# Mutating a nanobody against isoprenyl transferase

The target was an isoprenyl transferase with this sequence: MPTETSESTQPTIDPKDLPSAQRPRHIAIIMDGNGRWAEAQGLPRIFGHRNGIRSVRAVVEEGCRIGLGQLTLYCFSSENWKRPQRELRFLFRLLRHFLIVERSELMEQNVRLTMIGRREGLPEDVLVEYDRTAAMTAGNSGMTLCLAVNYGARAEIAEAARRLARDAVAGVIDPGSVDEAAFSSYLSTAGMPDPDLLIRTAGEMRLSNYLLWQVSYAELHVTEVLWPDFRAEHLRRAVLDYARRPRKFGGLPGRSPTEGAV

The binder began as this 122-residue nanobody: QVQLVESGGGLVQAGGSLRLSCAASGLSLDINVNGWFRQAPGKEREFVAAINLLDDTHYADSVKGRFTISRDNSKNTQYLQMNSLKPEDTAVYYCAAGDSDRPRLISGYDYWGQGTQVTVSS

Structure prediction before any mutation:
Amino acid sequence: MPTETSESTQPTIDPKDLPSAQRPRHIAIIMDGNGRWAEAQGLPRIFGHRNGIRSVRAVVEEGCRIGLGQLTLYCFSSENWKRPQRELRFLFRLLRHFLIVERSELMEQNVRLTMIGRREGLPEDVLVEYDRTAAMTAGNSGMTLCLAVNYGARAEIAEAARRLARDAVAGVIDPGSVDEAAFSSYLSTAGMPDPDLLIRTAGEMRLSNYLLWQVSYAELHVTEVLWPDFRAEHLRRAVLDYARRPRKFGGLPGRSPTEGAV
Amino acid sequence: QVQLVESGGGLVQAGGSLRLSCAASGLSLDINVNGWFRQAPGKEREFVAAINLLDDTHYADSVKGRFTISRDNSKNTQYLQMNSLKPEDTAVYYCAAGDSDRPRLISGYDYWGQGTQVTVSS
Repeated sequence: MPTETSESTQPTIDPKDLPSAQRPRHIAIIMDGNGRWAEAQGLPRIFGHRNGIRSVRAVVEEGCRIGLGQLTLYCFSSENWKRPQRELRFLFRLLRHFLIVERSELMEQNVRLTMIGRREGLPEDVLVEYDRTAAMTAGNSGMTLCLAVNYGARAEIAEAARRLARDAVAGVIDPGSVDEAAFSSYLSTAGMPDPDLLIRTAGEMRLSNYLLWQVSYAELHVTEVLWPDFRAEHLRRAVLDYARRPRKFGGLPGRSPTEGAV
Repeated sequence: QVQLVESGGGLVQAGGSLRLSCAASGLSLDINVNGWFRQAPGKEREFVAAINLLDDTHYADSVKGRFTISRDNSKNTQYLQMNSLKPEDTAVYYCAAGDSDRPRLISGYDYWGQGTQVTVSS
């Protein structure tokens, strides 16, 4: 399909040049397809995970370049504990590797690193390196890179409900005054903007227990590209696709992408 | 830039031991396949030992039981412990790293050290 046909004689707009109202502030990504990528190469599935780290670098770098406020990556779901122990060990080596080698680049790019998910059960050496990189980058004011590690949205919501109930019993809050904003303040993402755009690679159209509360108003972008093949151009395409969609703010239609265009 | 630097070679009497080290910079050994190869004068470079992404070890039949490959991730260094050395182990030893699922093949490695001489005297 010539998706670029009508634009062949005109330059494609760079997402960094879009009006800020037409760019997503927060992109969340489900990085799928590592196993399929490896299988297509005749390789064991762990090679897909290894090669996927280049794609992580590419999207972090491009997110910074285009001025993204937050990038959230689904690195390890709570359901992934069922994988063979040797694969789990390698996945945590990759995470530890990323935390160490990207540390200086995150500082150079003014990126703040944070994590959501449960620390319980994570290898000690991963937690030490996370805490070090998070502490080093804590004062940075550019893009937030949020890693969802040992994360499950249903568990997050259940824990938030438990904490809310305890506070209500203790008289800290009035249960009759609880609204969406109050509930959001109990989630792991408290203080973070909700995702505007959720990207899923490898052609799958499902949420996989990812950010279920937070993505309620996100635009969805599903691409057939397998995660190890995902590059800066694919992120730009997703942003441009987002920019073309009509949006409603507070029940009012947003301005069209052609408004003010020449 | 990737660099692999071997050390620990030298002259040793038959029956003796040496430990070769390979320090890496510019890549992480623990997410690559690591290998050792050797080349005696007038011969082709041959496989000695490897450790793969899952920590499985592989050895040439001629060294099995005598040599041990290992890795220290905190130092980004791999080692080849060579025990019960024989004159036929005399060679230049090369460390290598790559992403191949064929750890015994030279073509499976993208990065190579300069080599270190091991000489075993009778």

Residues are numbered sequentially along each chain, without an antibody numbering scheme. All structures and binding effects here are model predictions, and experiments might show otherwise.

The site was mostly helical. It combined the target's hydrophobic L43, P44, I46, F47, F90 and L94 with H97 and several arginines, including R50, R86, R89 and R93. Each candidate was made from, and compared with, the working design, meaning the best one up to that point.

## S28K and L53I

Pairing S28K in CDR1 with L53I in CDR2 was predicted to be strongly deleterious. Binder S28 had hydrogen-bonded to target H97, while L53 lay against target I46, F47 and F90 and bonded through its backbone to R93. The model could not place the candidate reliably, so its contacts were unknown. Added positive charge or altered branching could have been responsible.

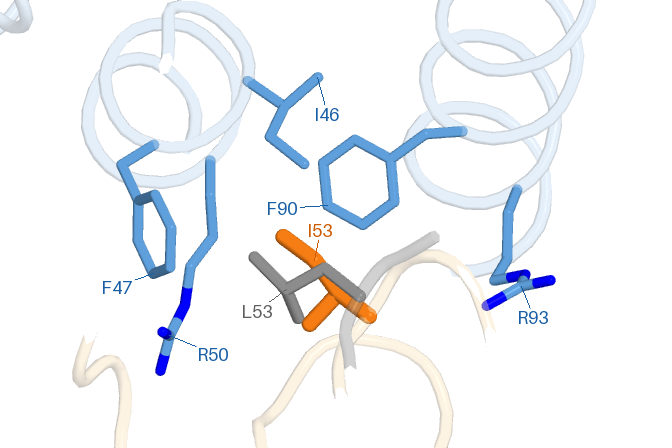
L53I is shown with target I46, F47, R50, F90 and R93, with the old side chain gray, the new one orange and target residues blue. Each close-up shows one of several predicted models, with close polar atoms joined by dashes; the description keeps to bonds found in a majority of the models.

## D99S and R102K

With D99S and R102K in CDR3, the modelled interface improved, and this candidate became the working design. Binder D99 had rested against target R50 and formed a salt bridge with it, whereas serine only grazed F47 and R50. Neither residue at position 102 kept a lasting target contact. These contacts did not explain the gain, but that salt bridge was evidently dispensable.

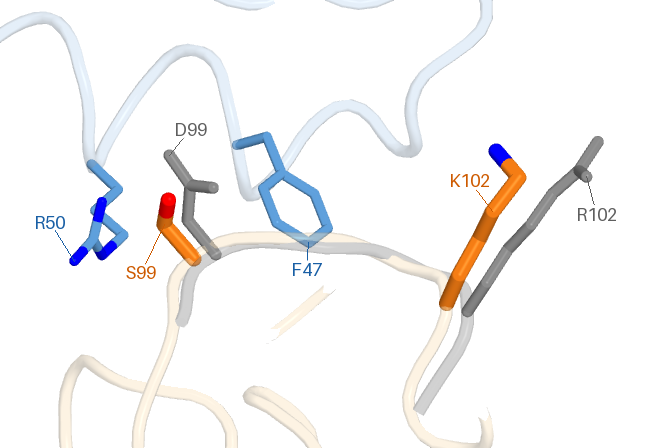
D99S and R102K are shown with target F47 and R50.

## S28F and D101R

S28F with D101R in CDR3 was predicted to destabilize the complex greatly. Phenylalanine touched target H97 and V101 but gave up the hydrogen bond to H97. Binder D101 had fitted against target L43, P44 and F47, whereas arginine reached only L43. Either loss may have mattered, as may the positive charge brought toward an arginine-rich site.

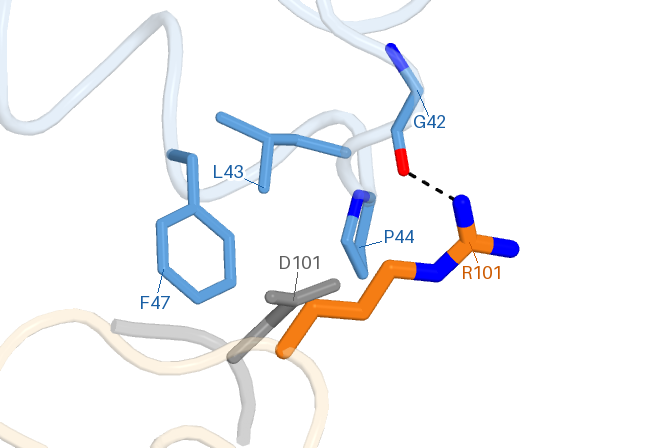
D101R is shown with target G42, L43, P44 and F47.

## S28T and L105S

S28T with L105S in CDR3 was predicted to be beneficial, and both mutations were carried forward. Like serine, threonine lay against target H97 and hydrogen-bonded to it. Position 105 had no persistent target contact before or after. Threonine keeps the hydroxyl and adds a methyl group that might steady the loop, but the unchanged contacts left the source of the gain open.

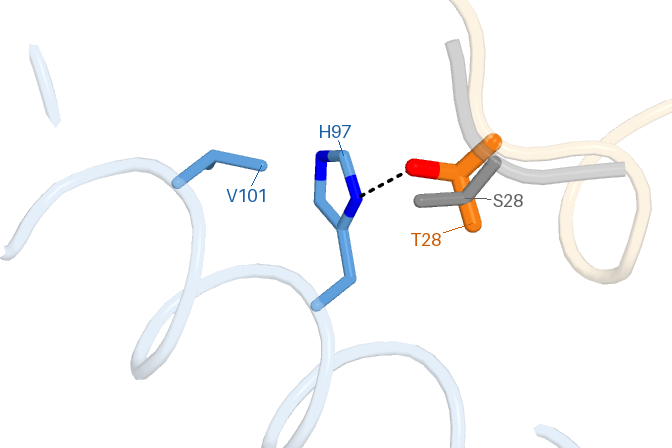
S28T is shown with target H97 and V101.

## T28V and I31F

The candidate carrying T28V and I31F in CDR1 was much less likely to bind, by the model, and had no dependable binding pose. Valine resembles threonine in shape but lacks a hydroxyl to offer target H97. Binder I31 had nestled among target F90, R93, L94 and H97, with a backbone hydrogen bond to R50. A phenyl ring may have been too large there, though the two effects could not be separated.

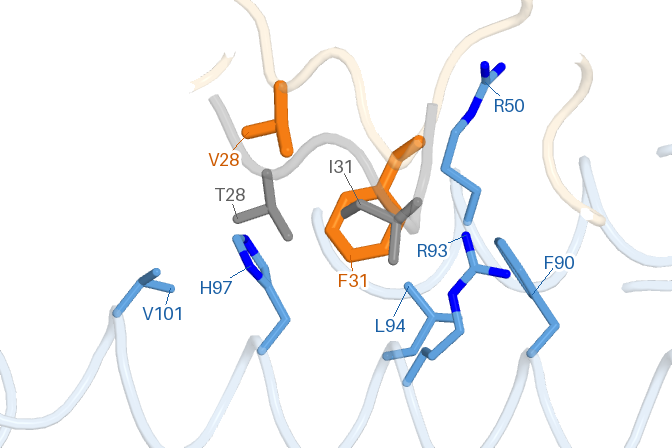
I31F and T28V are shown with target R50, F90, R93, L94, H97 and V101.

## L53P and S99T

Together, L53P and S99T were expected to reduce affinity. Proline kept the contacts with target I46 and F90 and the backbone bond to R93, but no longer reached F47. Binder T99 made a backbone hydrogen bond to target R50, which serine had only brushed. Reduced hydrophobic coverage or proline's rigidity plausibly outweighed that new bond.

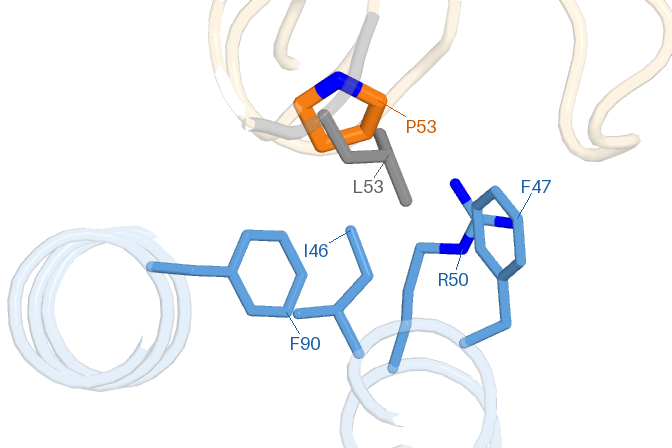
L53P is shown with target I46, F47, R50 and F90.

## L53Y and D56E

With L53Y and D56E in CDR2, the modelled interface deteriorated. Tyrosine retained leucine's contacts, and glutamate preserved the salt bridge to target R86. Elsewhere, binder D30 gained a salt bridge to target R93, while binder L54 lost its backbone hydrogen bond to R86. The larger side chains may have shifted the loop even while keeping their partners.

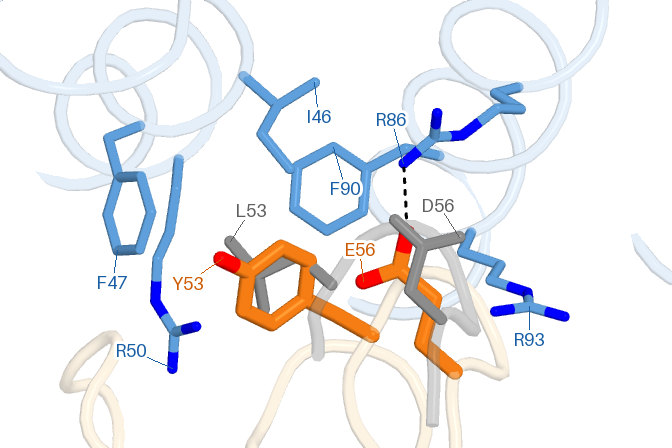
L53Y and D56E are shown with target I46, F47, R50, R86, F90 and R93.

## L54T and D56Q

The CDR2 mutations L54T and D56Q were predicted to be deleterious as a pair. Threonine still touched target I46 and R86 but lacked leucine's backbone bond to R86. Neutral glutamine lost the salt bridge to R86 and found no stable replacement contact. The backbone bond from binder L53 to target R93 also disappeared, suggesting that the loop's hold had loosened.

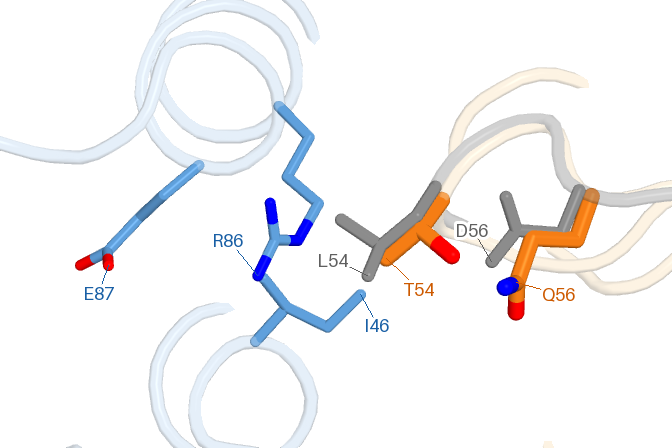
L54T and D56Q are shown with target I46, R86 and E87.

## T28Q and N32W

Introducing T28Q and N32W into CDR1 was expected to reduce affinity sharply. Glutamine stayed against target H97 without threonine's hydrogen bond. Binder N32 had hydrogen-bonded to target R50, which tryptophan hardly contacted. Small polar side chains seemed better shaped for these bonds than their larger replacements.

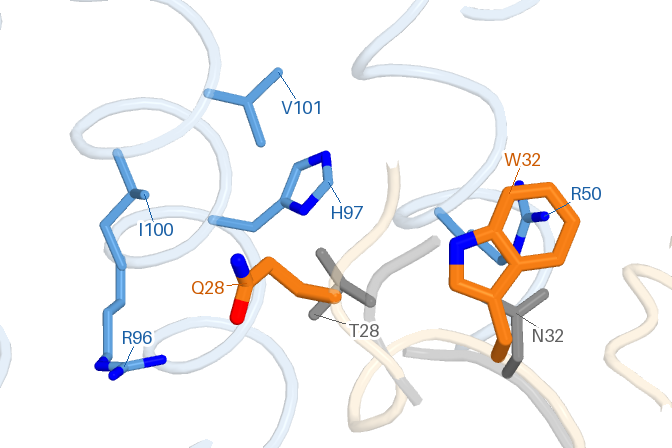
T28Q and N32W are shown with target R50, R96, H97, I100 and V101.

## D30E and S100D

D30E in CDR1 and S100D in CDR3 made binding less likely, by the model. Glutamate kept the contact with target R93 and added a salt bridge to R96, while position 100 still only skimmed F47. Around target R50, binder I31 gained packing and S99 a backbone bond, but N32 lost its hydrogen bond. That rearrangement may have cost more than the extra charge pairing supplied.

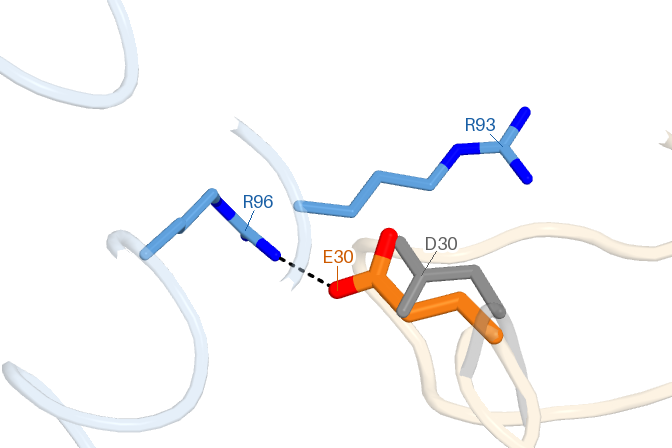
D30E is shown with target R93 and R96.

## I31L, L53F and L54I

Combining I31L, L53F and L54I was predicted to destabilize the complex severely. The original binder residues had covered much of the target's hydrophobic surface, including I46, F47, F90 and L94. No trustworthy pose emerged for their replacements. All three remained hydrophobic, so side-chain shape probably mattered at one or more of these positions.

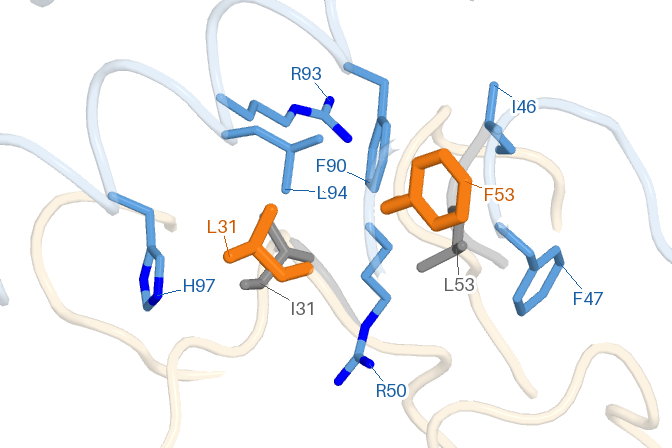
L53F and I31L are laid onto the earlier design's pose, with target I46, F47, R50, F90, R93, L94 and H97.

## D30G, N52D and S107G

D30G, N52D and S107G, one in each CDR, were expected to enhance affinity, and all entered the working design. Binder D30 had leaned on target R93, whereas glycine made a backbone hydrogen bond to it. Positions 52 and 107 had no sustained target contact in either form, and binder L54 lost its backbone bond to target R86. Glycine's flexibility may have allowed the new bond, but no mutation could be credited alone.

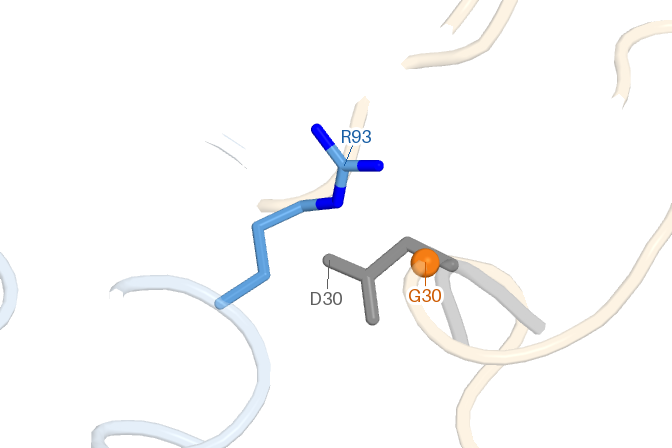
D30G is shown with target R93.

## L54F and D55K

For L54F with D55K in CDR2, the predicted effect was highly deleterious. Binder L54 had rested against target I46, R86 and E87, and D55 had formed salt bridges with R89 and R93. The candidate's placement was too uncertain to assign contacts. Repulsion between lysine and those arginines was a plausible cause, perhaps compounded by the bulkier ring.

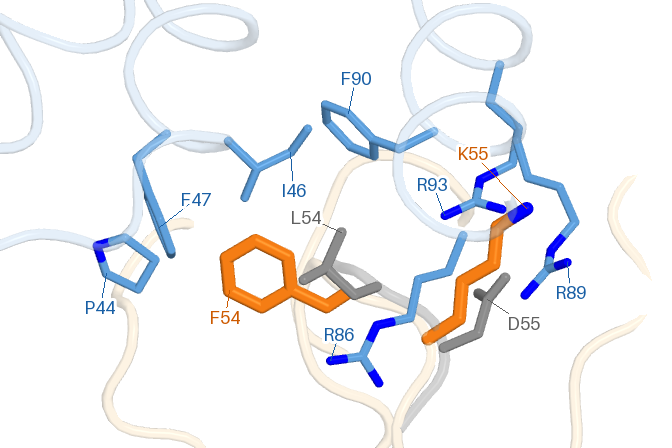
L54F and D55K are laid onto the earlier design's pose, with target P44, I46, F47, R86, R89, F90 and R93.

## L53F, S99D and D101S

Under L53F, S99D and D101S, the modelled interface deteriorated markedly. Phenylalanine kept leucine's contacts and also reached target R50, and binder D99 restored its salt bridge to R50. Binder S101 retained target F47 but lost L43 and P44. That loss echoed D101R, although crowding near R50 could also have contributed.

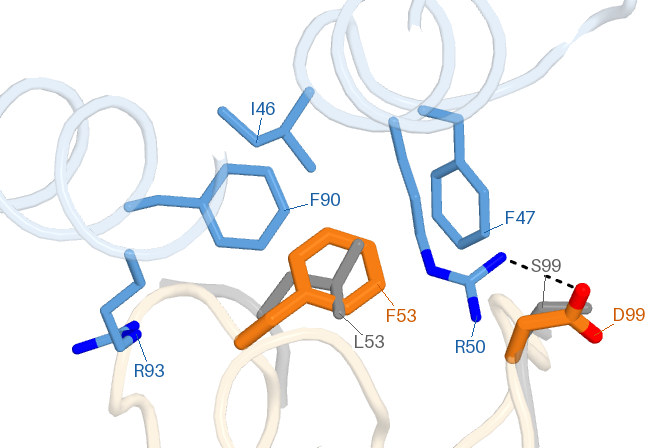
L53F and S99D are shown with target I46, F47, R50, F90 and R93.

## D56L and S99F

D56L with S99F left the nanobody far less likely to bind, by the model. Leucine touched target R86 but could not form aspartate's salt bridge, while phenylalanine settled against target F47 and R50. Binder I31 gained contact with R50, and L54 regained its backbone bond to R86. However, binder D55 lost its bridge to target R89, and D101 lost contact with L43. The added packing apparently could not offset these losses.

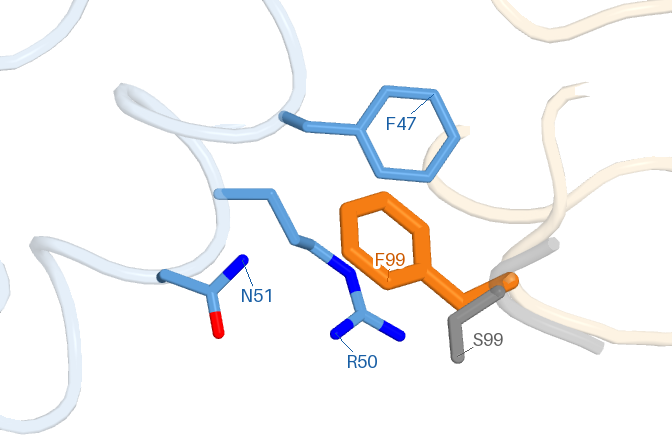
S99F is shown with target F47, R50 and N51.

## The final design

The best design carried S28T, D30G, N52D, D99S, R102K, L105S and S107G. By the model, it was much more likely to bind than the starting nanobody, and its interface was predicted with confidence.

Its sequence was: QVQLVESGGGLVQAGGSLRLSCAASGLTLGINVNGWFRQAPGKEREFVAAIDLLDDTHYADSVKGRFTISRDNSKNTQYLQMNSLKPEDTAVYYCAAGSSDKPRSIGGYDYWGQGTQVTVSS

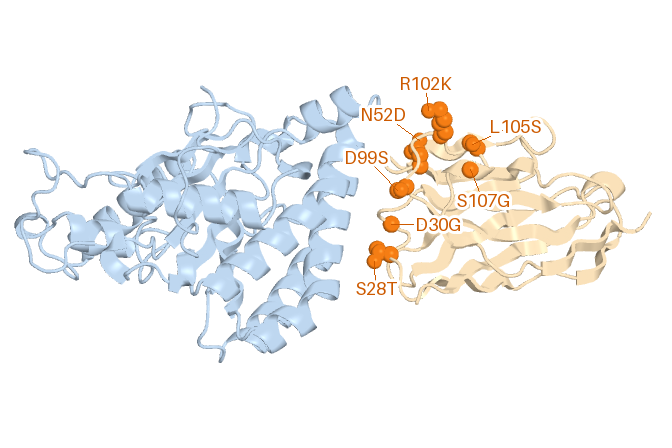
The final complex is shown with the target pale blue, the binder pale orange and side chains that differ from the start as orange spheres.

## What this target wants from a binder

The predictions favored aliphatic binder residues on the target's hydrophobic surface: I31 against F90, L94 and H97, L53 against I46, F47 and F90, and L54 against I46 and R86. Around these, they favored small polar side chains, with T28 bonding to target H97 and N32 to target R50, alongside glycine at 30 and serine at 99.

The preferred designs also kept binder D55 paired with target R89 and R93, D56 paired with R86, and D101 against L43, P44 and F47.

The predictions argued against aromatic replacements at the interface, new positive charges facing the site, and removal of the hydroxyl at 28 or the acid at 56. Extra contacts, even salt bridges, did not reliably improve predicted binding. Because every candidate combined mutations, these preferences for individual positions remain inferences.